# Tuning a nanobody against an archaeal SRPBCC protein

The target is an SRPBCC domain-containing protein, or possibly one domain of it, from a Euryarchaeota archaeon.

Target sequence: MAKPAPPHAVVLGDARITIDAIPAQVFEALTNQERLVEWWGDDVRVDAQIGGVYEATLPNRRLEATITTIEGPRKLSFAWPLAKDDRSVVTTVAYGLYPKGPQTAVHVTHHSPEAVAGDWGTMWQQTLELLKSYLETPQPASDG

Starting binder, a 112-residue nanobody: EVQLVESGGGLVQAGGSLRLSCVASGIDISLYSMAWYRQPPGNERDWVATILGETILYADSVKGRFTVSRDNAKNTLYLQMNSLEPEDTATYYCWDRRNRIWGQGTLVTVSS

The site combines two helical stretches of the target, V37 to W40 and Q126 to Y134, with loop residues G41, D42, P59, N60, T137, P138 and P140. It offers hydrophobic side chains such as W39 and L130 alongside the acids E38 and D42.

Every structure and outcome here is computed, not measured. Residues are numbered sequentially along each chain, not by an antibody scheme. Each step modifies the working design, the best one so far, and is compared with it.

## Step 1: G53N

The binder's G53, in CDR2, only grazes target S133 and T137. With asparagine here, is the complex predicted to be more or less stable?

Result: Less stable, and G53 stays. The variant has no reliable pose. This turn may need glycine's backbone freedom, or lack room for a side chain.

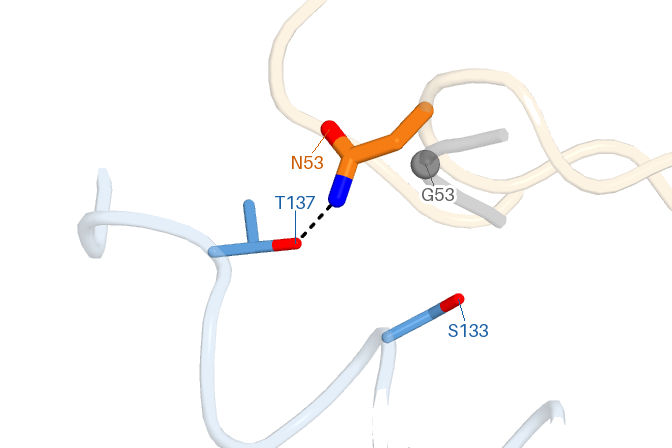
G53N beside target S133 and T137, with the old side chain in gray, the new one in orange and target residues in blue. Throughout, dashed lines are the polar contacts of just the one model drawn; a bond that most other predictions lack is treated as absent in the text.

## Step 2: Y32F/W95L

In the binder, Y32 of CDR1 rests on target P140, while W95 of CDR3 brushes target D42. Is the predicted binding of Y32F/W95L increased, decreased or unchanged?

Result: Decreased, so both are dropped. No dependable complex emerges. One substitution removes a hydroxyl and the other a large ring, and either could be responsible.

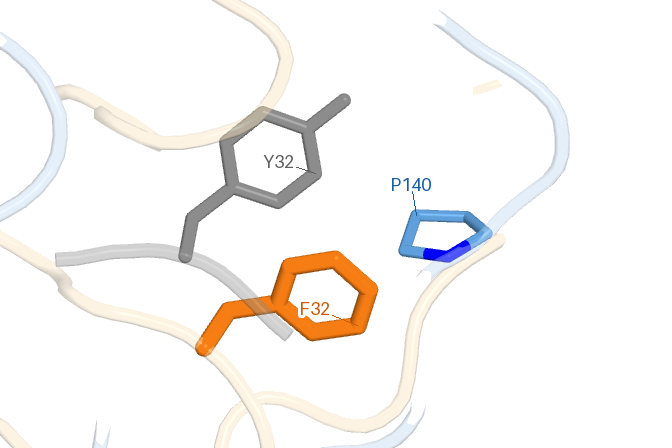
Y32F with target P140.

## Step 3: R98Y

The binder's R98, in CDR3, forms a salt bridge with target E38, hydrogen-bonds to Q139 and lies against E38 and P140. How does modelled binding shift with tyrosine here?

Result: It likely weakens, and R98 remains. The variant's placement is uncertain. Tyrosine's long, rigid ring may be unable to position a hydrogen-bond donor well for E38.

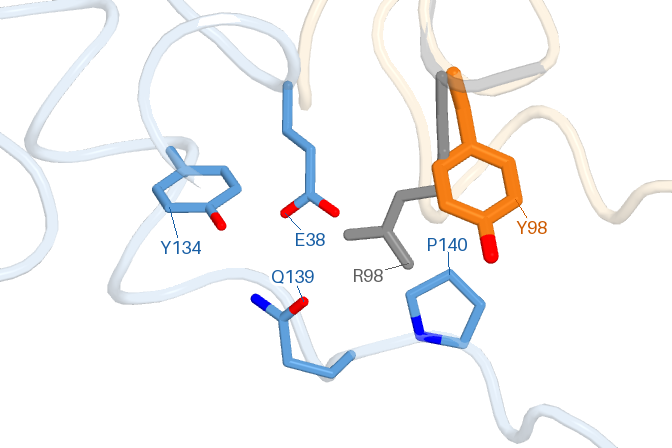
R98Y laid onto the earlier design's pose, with target E38, Y134, Q139 and P140.

## Step 4: L31I

The binder's L31, in CDR1, sits against target P138 and P140. Is predicted binding better after L31I?

Result: No, it is worse, and leucine stays. The model cannot place the variant with confidence. Isoleucine is similarly hydrophobic but branches nearer the backbone, so leucine's particular shape may matter.

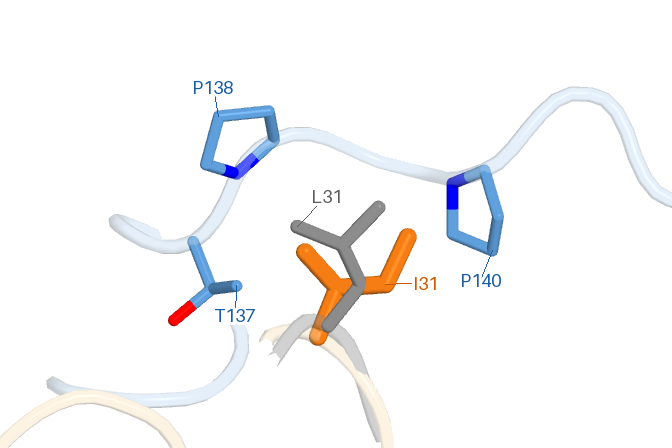
L31I near target T137, P138 and P140.

## Step 5: S33T

The binder's S33, also in CDR1, makes only glancing contact with target E38. Would threonine make the modelled complex more or less stable?

Result: Less stable, so S33T is set aside. There is no trustworthy pose to inspect. The extra methyl group may crowd the loop without reaching a useful partner.

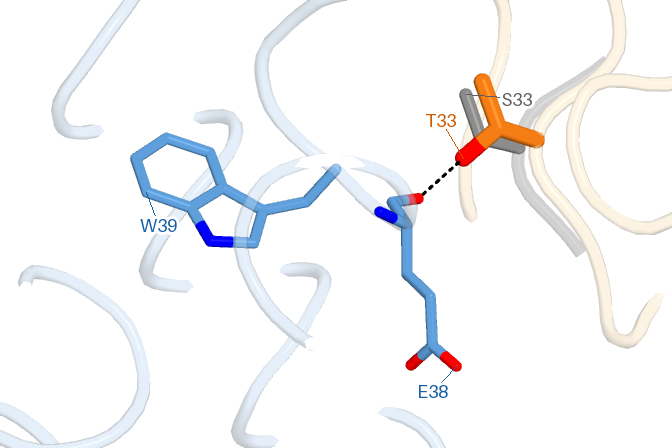
S33T next to target E38 and W39.

## Step 6: G53L

Back at the binder's G53, which skims target S133 and T137, leucine adds a hydrophobic side chain. Does predicted binding increase, decrease or stay unchanged?

Result: It decreases, and glycine is retained. The pose is again unresolved. With both a polar and a nonpolar replacement losing, space or backbone geometry seems a likelier constraint than polarity.

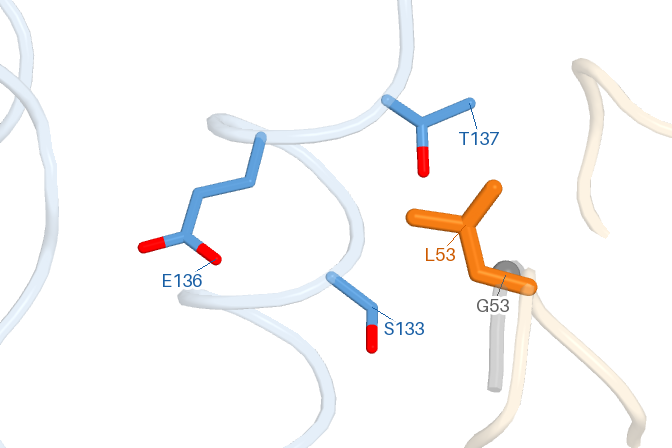
G53L laid onto the earlier design's pose, with target S133, E136 and T137.

## Step 7: S33A

Alanine removes the hydroxyl from the binder's S33, at the fringe of target E38. Which way is binding expected to move?

Result: It likely weakens, so serine stays. The prediction settles on no clear arrangement. Alanine may give up a useful polar group while offering nothing to this acidic patch.

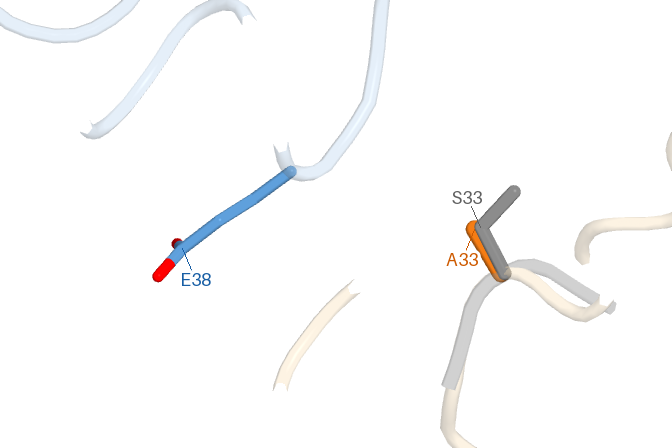
S33A beside target E38.

## Step 8: L52W/T55I

Both positions lie in the binder's CDR2. L52 nestles against target W39, L130, S133 and Y134, and makes a backbone hydrogen bond with S133. T55 touches E129 and L130, and hydrogen-bonds to S133 and the backbone of E129. Is modelled binding better after L52W/T55I?

Result: No, it is worse, and neither is kept. The variant lacks a convincing pose. Tryptophan could overfill leucine's space and isoleucine lacks threonine's hydroxyl, but this step cannot separate the two effects.

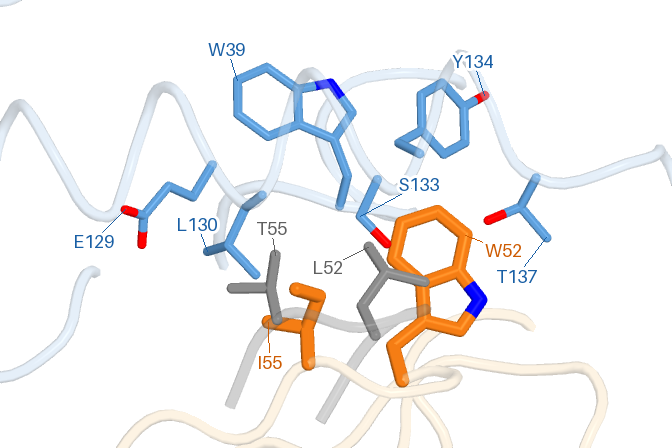
L52W/T55I with target W39, E129, L130, S133, Y134 and T137.

## Step 9: S33R

This substitution replaces the binder's S33, still just brushing target E38, with a long, positive side chain. Is the complex predicted to become more or less stable?

Result: More stable, and S33R joins the working design. R33 forms a salt bridge with target D42, leans on W39 and hydrogen-bonds to the backbone of V37, E38 and G41. The binder's R97 meanwhile loses its packing against V37 and E38 and its bond to the G41 backbone.

Backbone carbonyls at the end of a helix carry partial negative charge, and here an acid sits beside them. Arginine probably suits this spot because it has the reach and charge that threonine and alanine lack.

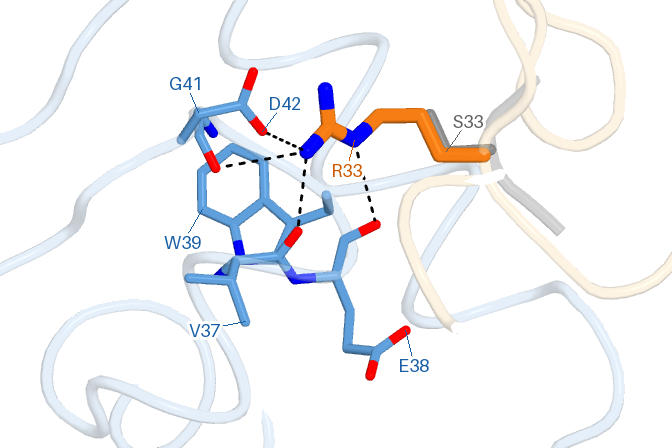
S33R with target V37, E38, W39, G41 and D42.

## Step 10: L31S

In the working design, the binder's L31 now rests only on target P140. With serine here, is computed binding increased, decreased or unchanged?

Result: Decreased, so L31 stays. S31 still touches P140, and the binder's R33 and R97 gain packing against target E38 and V37, respectively. These contacts do not explain the decline. Since isoleucine also lost, leucine may help shape CDR1.

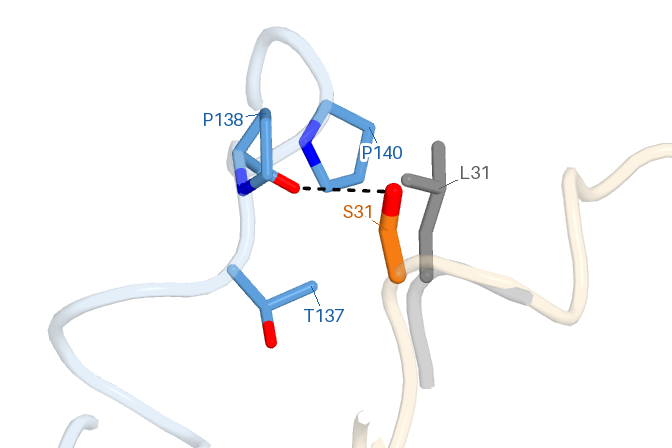
L31S near target T137, P138 and P140.

## Step 11: R98H

The binder's R98 now forms salt bridges with target E38 and D143. How does predicted binding shift with histidine in its place?

Result: It probably strengthens, and R98H is carried forward. The salt bridges go, but H98 lies against E38 and hydrogen-bonds to it. Elsewhere, the binder's L31 picks up target T137, and R97 packs against V37.

A positive charge therefore seems dispensable here. Histidine's compact ring may present a donor to E38 where tyrosine could not, although tyrosine was tried before S33R was present.

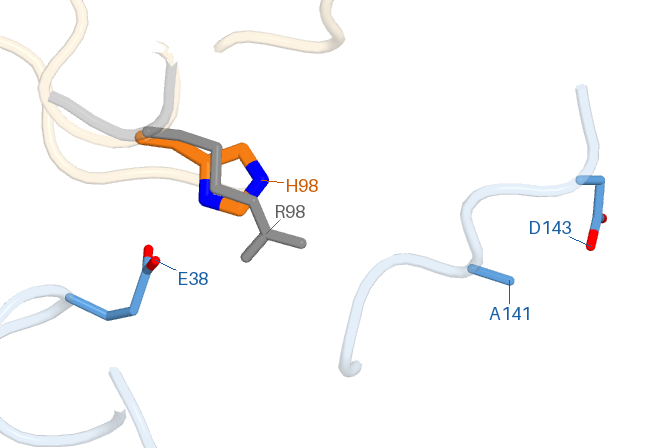
R98H with target E38, A141 and D143.

## Step 12: R97K

At this point the binder's R97, in CDR3, touches target V37 and hydrogen-bonds to its backbone. Is binding predicted to be better after R97K?

Result: Yes, and R97K is kept. K97 bonds to the backbone of V37 and G41, packs against E38 and forms a salt bridge with D42. The binder's R33 moves its backbone bonds from target V37 and E38 to W39 and W40. T55 adds a backbone hydrogen bond with target S133, while L31 loses touch with T137.

Lysine's smaller charged tip may let positions 33 and 97 share this patch more comfortably than two arginines can.

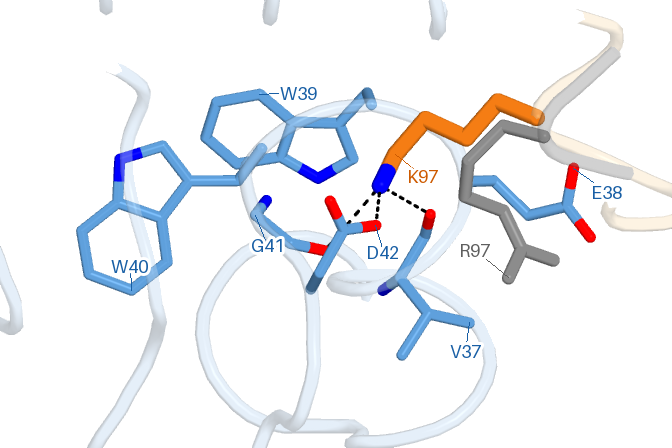
R97K with target V37, E38, W39, W40, G41 and D42.

## Step 13: T55Y

The binder's T55 sits against target E129 and L130, with hydrogen bonds to S133 and the E129 backbone. Would tyrosine leave the modelled complex more or less stable?

Result: Far less stable, and T55 stays. No credible pose is found. Tyrosine keeps a hydroxyl but holds it much farther out, on a ring that probably cannot fit so close to the helix.

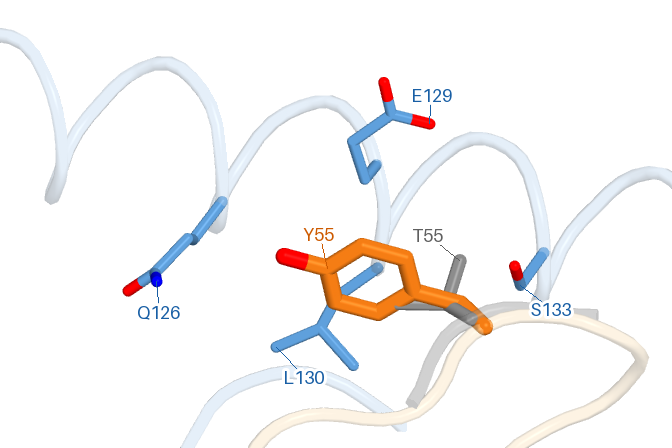
T55Y beside target Q126, E129, L130 and S133.

## Step 14: T55G

Glycine removes the side chain of the binder's T55, which lies among target E129, L130 and S133. Is expected binding increased, decreased or unchanged?

Result: Greatly decreased, so threonine remains. The pose is again uncertain. Both enlarging and removing this side chain are costly, which suggests that threonine's short hydroxyl and modest bulk closely match the helix surface.

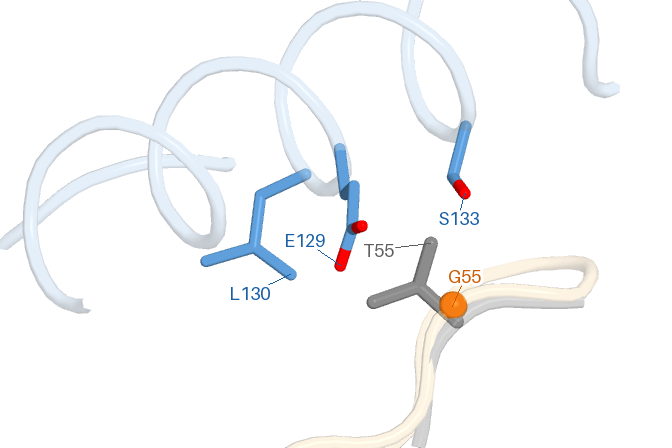
T55G beside target E129, L130 and S133.

## Step 15: T50I/E54K

In the binder's CDR2, T50 just reaches target L130, and E54 skims target S133. How does predicted binding shift with T50I/E54K?

Result: It probably strengthens, and both are kept. I50 lightly touches P59 and L130, while K54 remains at the edge of S133. The binder's framework residue W47 gains a hydrogen bond to target N60.

Isoleucine may suit its nonpolar neighbors, and lysine may ease repulsion from nearby target acids. The direct contacts are too slight to explain much, and neither substitution can be credited alone.

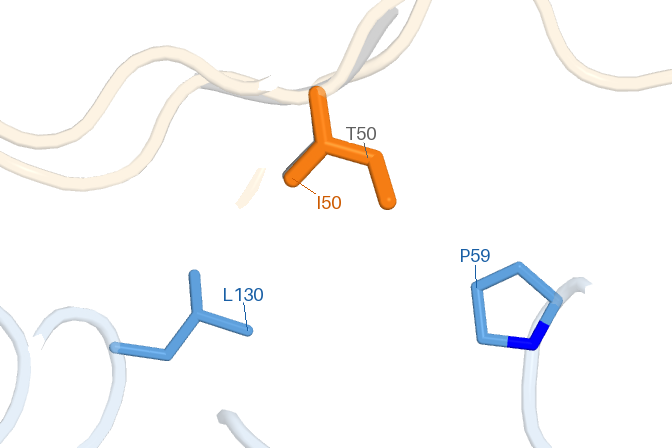
T50I with target P59 and L130.

## The final design

The best design carries S33R/T50I/E54K/R97K/R98H. It is predicted to bind far better than the starting nanobody, with a confidently modelled interface.

Final sequence: EVQLVESGGGLVQAGGSLRLSCVASGIDISLYRMAWYRQPPGNERDWVAIILGKTILYADSVKGRFTVSRDNAKNTLYLQMNSLEPEDTATYYCWDKHNRIWGQGTLVTVSS

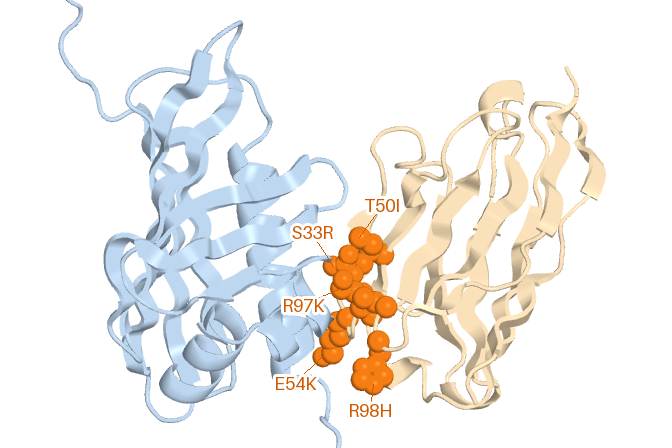
The whole final complex, with the target in pale blue, the binder in pale orange and side chains that differ from the start as orange spheres.

## What this target wants

Along the target's V37 to D42 stretch, the predictions favor long, positive side chains that donate hydrogen bonds. The binder's R33 engages the backbone of W39 and W40, while K97 reaches the backbone of V37 and G41 and pairs with D42. Beside them, a compact histidine at binder position 98 serves target E38.

On the target's Q126 to Y134 helix, the favored design uses leucines at binder positions 52 and 57 for hydrophobic packing, and threonine at 55 for short-range hydrogen bonds. At the edges, the binder's Y32 rests on target P140, and W47 meets P59 and N60. I50 and K54 are supported only as a pair.

The predictions disfavor tyrosine or glycine at binder position 55 most strongly. They also argue against asparagine or leucine at 53, isoleucine or serine at 31, threonine or alanine at 33, tyrosine at 98, and the pairs Y32F/W95L and L52W/T55I.